Researcher: The target is the bacterial cell division protein ZapD: MDNCLFLPSQIKSNVADLVVYEHPLNERIRIFLRLEHLLLQIDRFVPLTDIWSSRAAIYTLLDVTAIFARSDLKTEILKELERHSTSLERIRRQPDVDIEALGAVLERLEQSIHQVYRLEGQIAHKLKKNEFLSAIAQRTSIPGGNCSFDLPQFHHWLNQPHEVRQRQMENWLLELAPVRKAIILLLELVRNSSHPSWEIAKSGLYLKTLDSQTPAQMVRIGLPRETPLFVEVSGNKNRFNIRFLEPVESGRPIQASEDVRFQFTSCIL

The starting nanobody, numbered sequentially along its chain, is: QVQLVETGGGLVQPGGSLRLSCTASGFTISLYWMTWYRQAPGKQRELVAVIDPLTIKTNYTDSVRGRFTISRDNTKNMVYLQMNSLKPEDTAVYYCNVNNLNSWGQGTQVTVSS

The predicted pose of the binder on its target:
Amino acid sequence: MDNCLFLPSQIKSNVADLVVYEHPLNERIRIFLRLEHLLLQIDRFVPLTDIWSSRAAIYTLLDVTAIFARSDLKTEILKELERHSTSLERIRRQPDVDIEALGAVLERLEQSIHQVYRLEGQIAHKLKKNEFLSAIAQRTSIPGGNCSFDLPQFHHWLNQPHEVRQRQMENWLLELAPVRKAIILLLELVRNSSHPSWEIAKSGLYLKTLDSQTPAQMVRIGLPRETPLFVEVSGNKNRFNIRFLEPVESGRPIQASEDVRFQFTSCIL
Amino acid sequence: QVQLVETGGGLVQPGGSLRLSCTASGFTISLYWMTWYRQAPGKQRELVAVIDPLTIKTNYTDSVRGRFTISRDNTKNMVYLQMNSLKPEDTAVYYCNVNNLNSWGQGTQVTVSS
Repeated sequence: MDNCLFLPSQIKSNVADLVVYEHPLNERIRIFLRLEHLLLQIDRFVPLTDIWSSRAAIYTLLDVTAIFARSDLKTEILKELERHSTSLERIRRQPDVDIEALGAVLERLEQSIHQVYRLEGQIAHKLKKNEFLSAIAQRTSIPGGNCSFDLPQFHHWLNQPHEVRQRQMENWLLELAPVRKAIILLLELVRNSSHPSWEIAKSGLYLKTLDSQTPAQMVRIGLPRETPLFVEVSGNKNRFNIRFLEPVESGRPIQASEDVRFQFTSCIL
Repeated sequence: QVQLVETGGGLVQPGGSLRLSCTASGFTISLYWMTWYRQAPGKQRELVAVIDPLTIKTNYTDSVRGRFTISRDNTKNMVYLQMNSLKPEDTAVYYCNVNNLNSWGQGTQVTVSS
């Protein structure tokens, strides 16, 4: 079903600054969201000049590398890029399609497929073979295991000028650029596959059952920033629930007793 | 970073026309639901017009249907609102919005003097 058209009755509410919670409904989207999260952290830390920011960037890079330890992740990304390309080509036949905009997205998908396909070996294979990074990774599970006496080479690296550290980190990240672009594009398409609506969670609970023909990849929940609640999602791509919880100083968070109005998006692409 | 900048507001007589522009940066507008909202003094912000991603489909609140037209220019990454046959009740600050990124501009004032 085409959900591209927004109806006026769905918008009769305050449009406040929202805090958005995204919940993946399958393992593939979960991995993509985790990668996006880590790559944004790296982007935050790499340009900062202090050694603790450089440490954070390195540890985050190691987390990214650990995710790519799976042998099939390149294949999974290519399959998703191809799936979206095929699905969007079929949209070309529908009425009211913006042919120019669709063509631009299809070109982005084709370019991404080519860039990921041309990667030699598994994603991040150079990073996984890097001896300097490997030595650090071996000690991340040890409490305090990254002190100078444990990792003198890392200590030396941290004491180089920031410009040197930043350039080297940027060089290591170049290997990931095709994958980063692919994940960004895939998540953009998923996030925009349905228009958000306003819903009510009766006594802080919202149950949703979707048509089995349009299973959700991810759900997005928006709450006004001032709302003293957070959300937990459980279930699967066809049936899930959203609980609205108030954190308390001592004890488990409490489900809201009153009705909660929230923004909801079921991302089905 | 995502930014939206509205321009084109001003003072106009009833029956007149204005064209609002929204310049977007940090994202590709054709992949997102783009909207115009307005807020009159003392009132809640309300949707005016929406344009769908990847399509030319548009929709409007009833009070502006037939008078306002939302459009986009994907090469300039801009969204427009053509406002014709303006009425005093159209007086408001107009905002461009991208719902899925929860991002707002500063708005542009439209005043229709009676």

Modeller: All structures and binding changes here come from a model's assessment of each predicted interface, not from measurement.

Researcher: What does Y32->F + N102->D do? Nanobody Y32, in CDR1, hydrogen-bonds to target E188 and rests against N192, while N102, in CDR3, bonds to target D17 and the L18 backbone.

Modeller: The mutant is a poorer predicted binder, with no reliable pose, and is dropped. Phenylalanine lacks the hydroxyl for E188, and aspartate may repel D17. Either could be responsible.

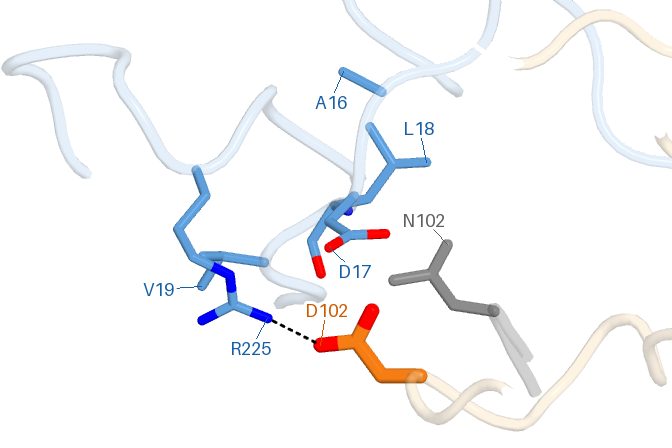
N102->D near target D17 and L18, with the old side chain gray, the new one orange and target residues blue. Here and below, any dashes link polar atoms that lie close in one sampled model; some don't hold up in repeat predictions, and the text doesn't count them.

Researcher: And I56->T in CDR2? The isoleucine lies against target D96 and D98, pairing backbone to backbone with D96.

Modeller: That gives a better predicted binder, which becomes the parent sequence. Threonine keeps the pairing and adds a hydrogen bond to D96's backbone, so a polar group probably suits this acidic loop. The pose also shifts, bringing nanobody W104 against target A16.

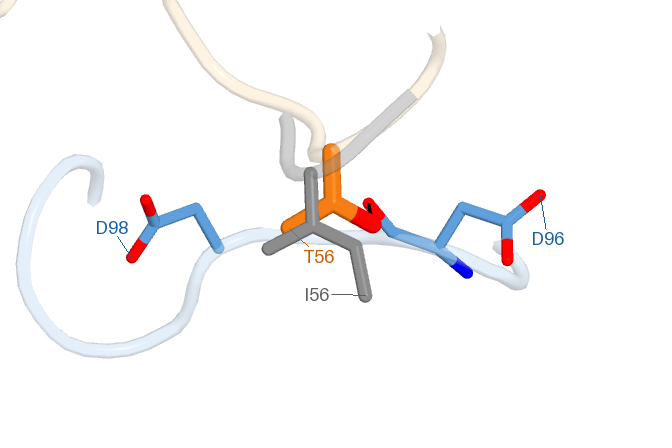
I56->T beside target D96 and D98.

Researcher: What about L31->M + N102->D? Nanobody L31 touches target V105 and E188, its backbone bonding to N192, and N102 bonds to the target's L18 backbone.

Modeller: Predicted binding is far poorer, and the model cannot place the nanobody with confidence. Both mutants carrying D102 lose ground, which casts suspicion on its charge, but neither isolates it.

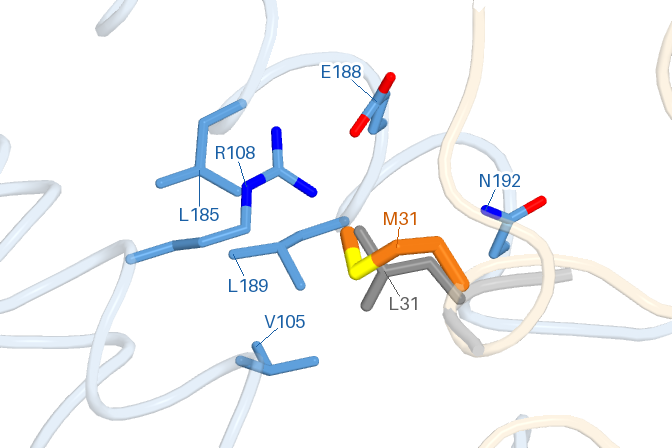
L31->M near target V105, E188 and N192.

Researcher: N100->S shortens a CDR3 side chain. The asparagine hydrogen-bonds to target N192 and the R191 backbone, and its own backbone bonds to R220.

Modeller: This one is a better predicted binder and takes over as the parent sequence. Serine keeps the N192 and R220 bonds and gives up the one to R191. The lost bond cannot explain a gain, but a smaller polar group may fit more easily.

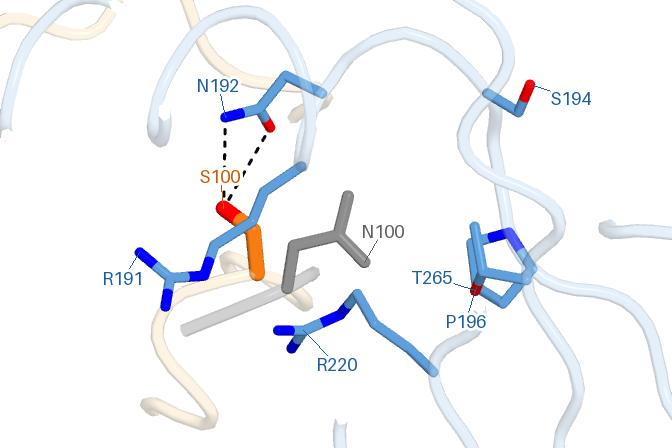
N100->S among target R191, N192 and R220.

Researcher: How does L31->F + Y32->W fare? The leucine meets target V105 and E188, and the tyrosine meets E188 and N192.

Modeller: It is a much poorer predicted binder, lacking a dependable pose. The larger rings may crowd the target's helices, and the tyrosine hydroxyl is gone, but these effects cannot be separated.

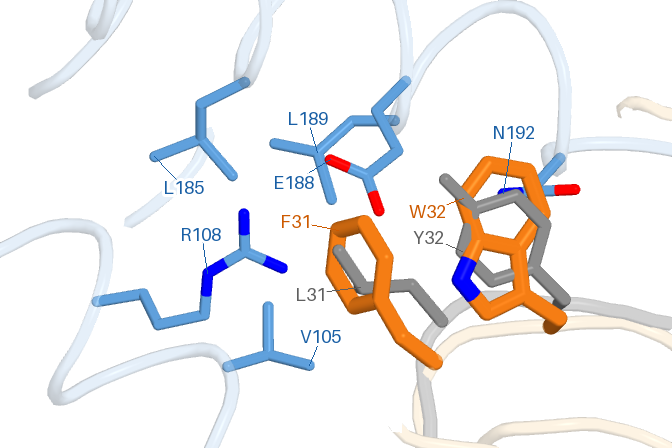
L31->F + Y32->W facing target V105, E188 and N192.

Researcher: Take Y32->N + S100->F. Both original residues contact target N192, with Y32 also bonding to E188 and S100 to R220.

Modeller: The result is a far poorer predicted binder with no convincing placement. Asparagine may be too short to replace the ring, or phenylalanine too bulky for serine's spot.

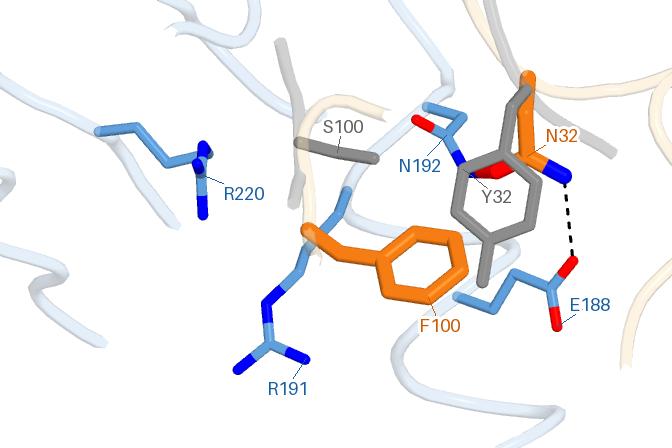
Y32->N + S100->F near target E188, R191, N192 and R220.

Researcher: What about Y32->H alone, where tyrosine bonds to target E188 and leans on both it and N192?

Modeller: It is about as good a predicted binder, so Y32 stays. Histidine touches and hydrogen-bonds to both residues, suggesting another polar ring can serve. Elsewhere, nanobody N102 gains contact with target V20, but losses include the salt bridge from nanobody R72 to target D98.

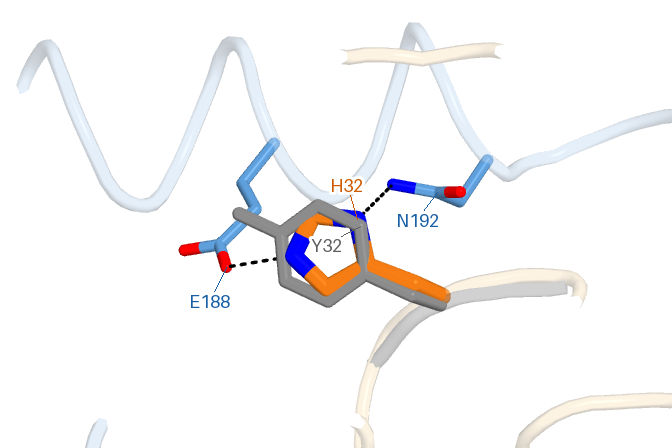
Y32->H beside target E188 and N192.

Researcher: And S100->R, replacing the serine that bonds to target N192 and, through its backbone, R220?

Modeller: Arginine makes a far poorer predicted binder, and no trustworthy pose emerges. A long, positive side chain probably fits badly beside the target's own R191 and R220.

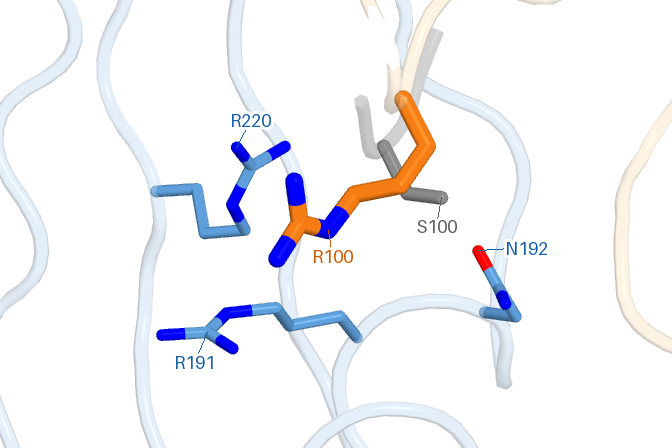
S100->R near target R191, N192 and R220.

Researcher: In CDR2, L54 sits against target A101 and pairs its backbone with D98. What happens with L54->Q?

Modeller: Predicted binding falls sharply, and the docking becomes uncertain. Leucine faces a hydrophobic patch around target A101, L102 and V105, where a polar amide would likely shed water without finding a bonding partner.

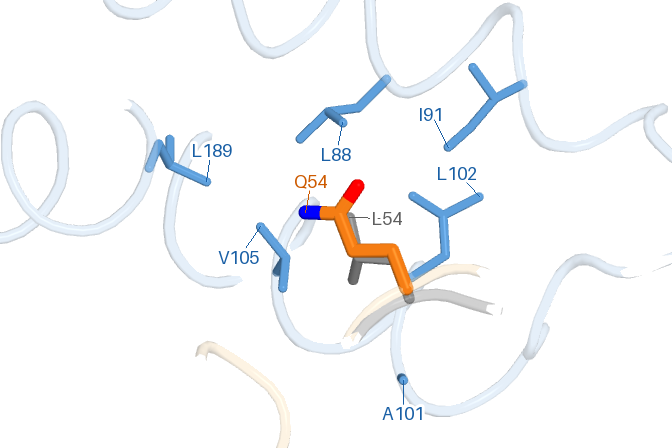
L54->Q, overlaid on the parent's pose, near target L88, A101, L102 and V105.

Researcher: Its neighbour T55 touches target D96 and V97. How about T55->D?

Modeller: This mutant is a much poorer predicted binder, also without a settled pose. The likely cause is a negative charge placed next to target D96 and D98.

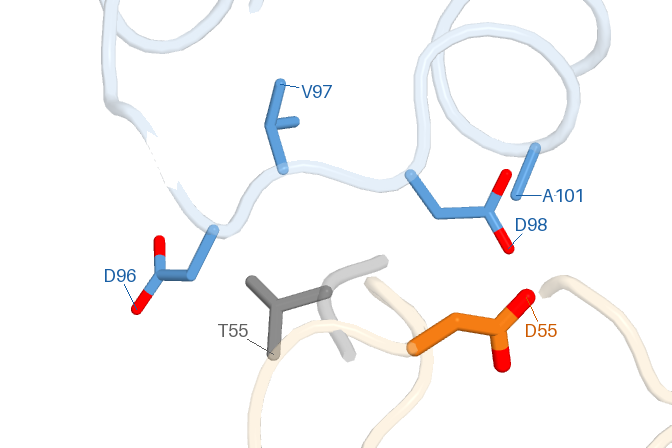
T55->D, overlaid on the parent's pose, beside target D96, V97 and D98.

Researcher: D52->N changes a CDR2 residue with no consistent target contact. What comes of it?

Modeller: A better predicted binder, and the new parent sequence. N52 makes no steady contact either. Nanobody L54 gains target V105 and N74 bonds to target D98, while R45, V50 and T55 lose contacts. That exchange doesn't clearly explain the gain, though removing a charge from the CDR facing the acidic loop may help.

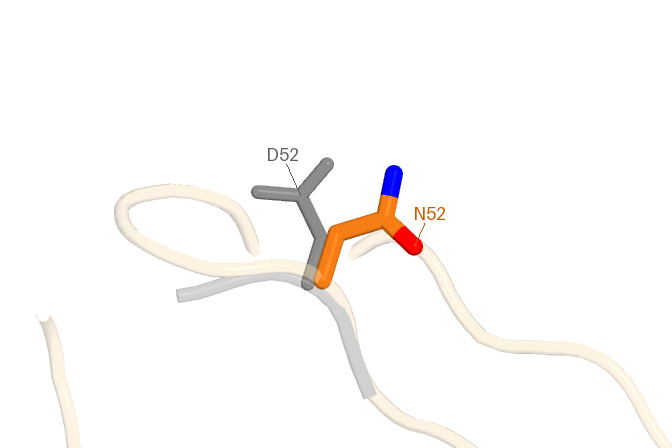
D52->N, with no target residue close enough to draw.

Researcher: Consider L31->I + S100->D. Leucine rests on target V105, and serine bonds to target N192 and R220.

Modeller: The pair makes a far poorer predicted binder, whose placement is unresolved. Isoleucine's branching close to the backbone might fit badly, or aspartate's charge might be unwelcome. Neither swap can be singled out.

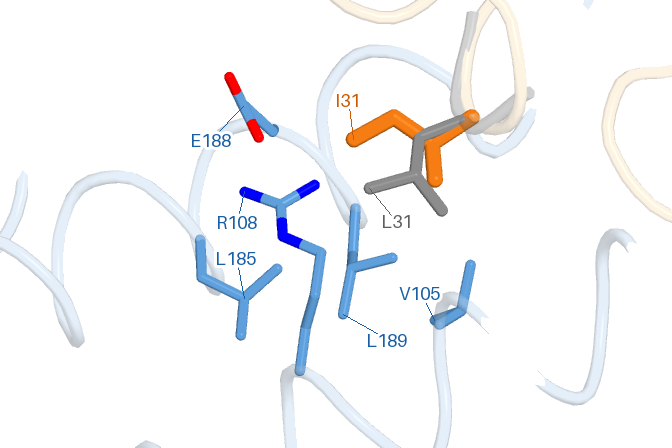
L31->I near target V105, L185 and E188.

Researcher: What about I29->V + N99->P? I29, in CDR1, has no lasting target contact. N99, in CDR3, touches target P196 and hydrogen-bonds to Q263.

Modeller: Together they yield a better predicted binder, and both enter the parent sequence. V29 still makes no steady contact, and P99 keeps P196 but loses the Q263 bond. Nanobody W33 gains a backbone bond to target N192, and N102 reaches target V20. Proline may steady CDR3, although valine could contribute indirectly.

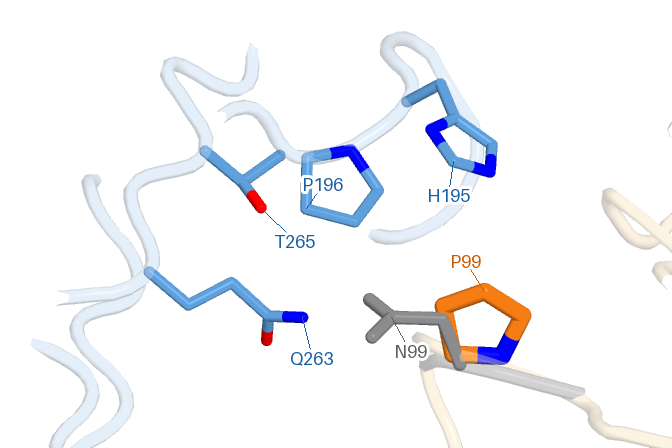
N99->P near target H195, P196 and Q263.

Researcher: Serine 100 now touches target R191 as well as bonding to N192 and R220. What does S100->L do?

Modeller: It leaves a much poorer predicted binder. Leucine lies against R191 and N192 but makes neither of serine's hydrogen bonds. The pose shifts, and despite new bonds elsewhere, nanobody Y32 loses its packing on target E188 and W33 its backbone bond to N192. Hydrophobic bulk seems ill suited here.

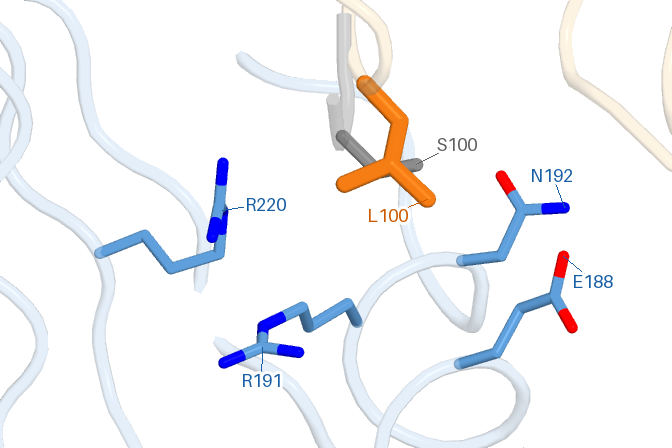
S100->L among target E188, R191, N192 and R220.

Researcher: And S100->D + L101->I? Serine has those same contacts with target R191, N192 and R220, while L101 only grazes R220.

Modeller: The mutant is a far poorer predicted binder, even though D100 forms a salt bridge with R220. I101 remains peripheral. The hydrogen bonds from nanobody position 100 and W33's backbone to target N192 disappear, as does nanobody N59's contact with target F6. Those losses may outweigh the charge pairing, though I101 could share the blame.

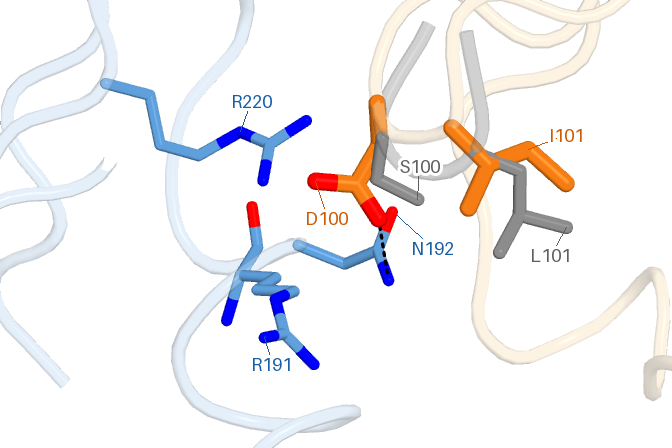
S100->D + L101->I beside target R191, N192 and R220.

Researcher: What about N102->I? The asparagine bonds to the target's L18 backbone and touches V20.

Modeller: Predicted binding is essentially unchanged, so N102 stays. Isoleucine nestles against L18 and V20, plausibly making up for the lost hydrogen bond with hydrophobic contact. Nanobody S100 loses its contact with target R191.

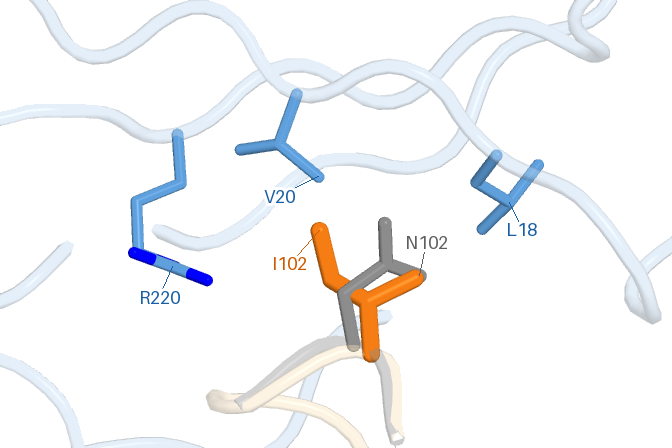
N102->I beside target L18, V20 and R220.

Researcher: Which design comes out best overall?

Modeller: The one carrying I29->V + D52->N + I56->T + N99->P + N100->S. It is a far better predicted binder than the start, with a confidently modelled interface: QVQLVETGGGLVQPGGSLRLSCTASGFTVSLYWMTWYRQAPGKQRELVAVINPLTTKTNYTDSVRGRFTISRDNTKNMVYLQMNSLKPEDTAVYYCNVPSLNSWGQGTQVTVSS

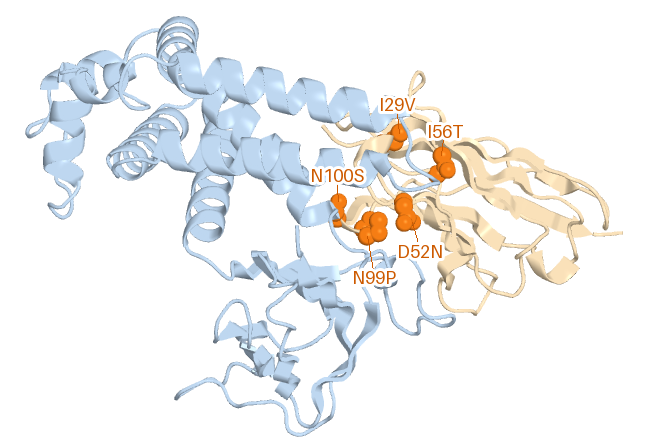
The final complex, with ZapD pale blue, the nanobody pale orange and side chains that differ from the start as orange spheres.

Researcher: What does ZapD want from a binder?

Modeller: Around target E188 to N192, the predictions favor a polar ring at nanobody position 32, tyrosine or histidine, and a small, uncharged hydrogen-bonding residue at 100, with serine the best tried. Nanobody W33 lies against target N192, S194 and H195, though it is never varied.

At the target's A101 and V105 patch, they favor hydrophobic leucine at nanobody position 54. Leucine at 31 is also worth keeping, although it changes only alongside other swaps. Facing the target's acidic D96 to D98 loop, they favor neutral, polar CDR2 residues, T55 and T56, with N52 set further back. Framework R72 and N74 engage target D98, while Y37, R45 and W104 cover target V15.

In CDR3, proline at 99 is favored in combination with CDR1 V29, and 102 accepts asparagine or isoleucine. The predictions argue against glutamine at 54, aspartate at 55 and arginine or leucine at 100. Aspartate at 100 or 102 is also suspect, though seen only in paired swaps.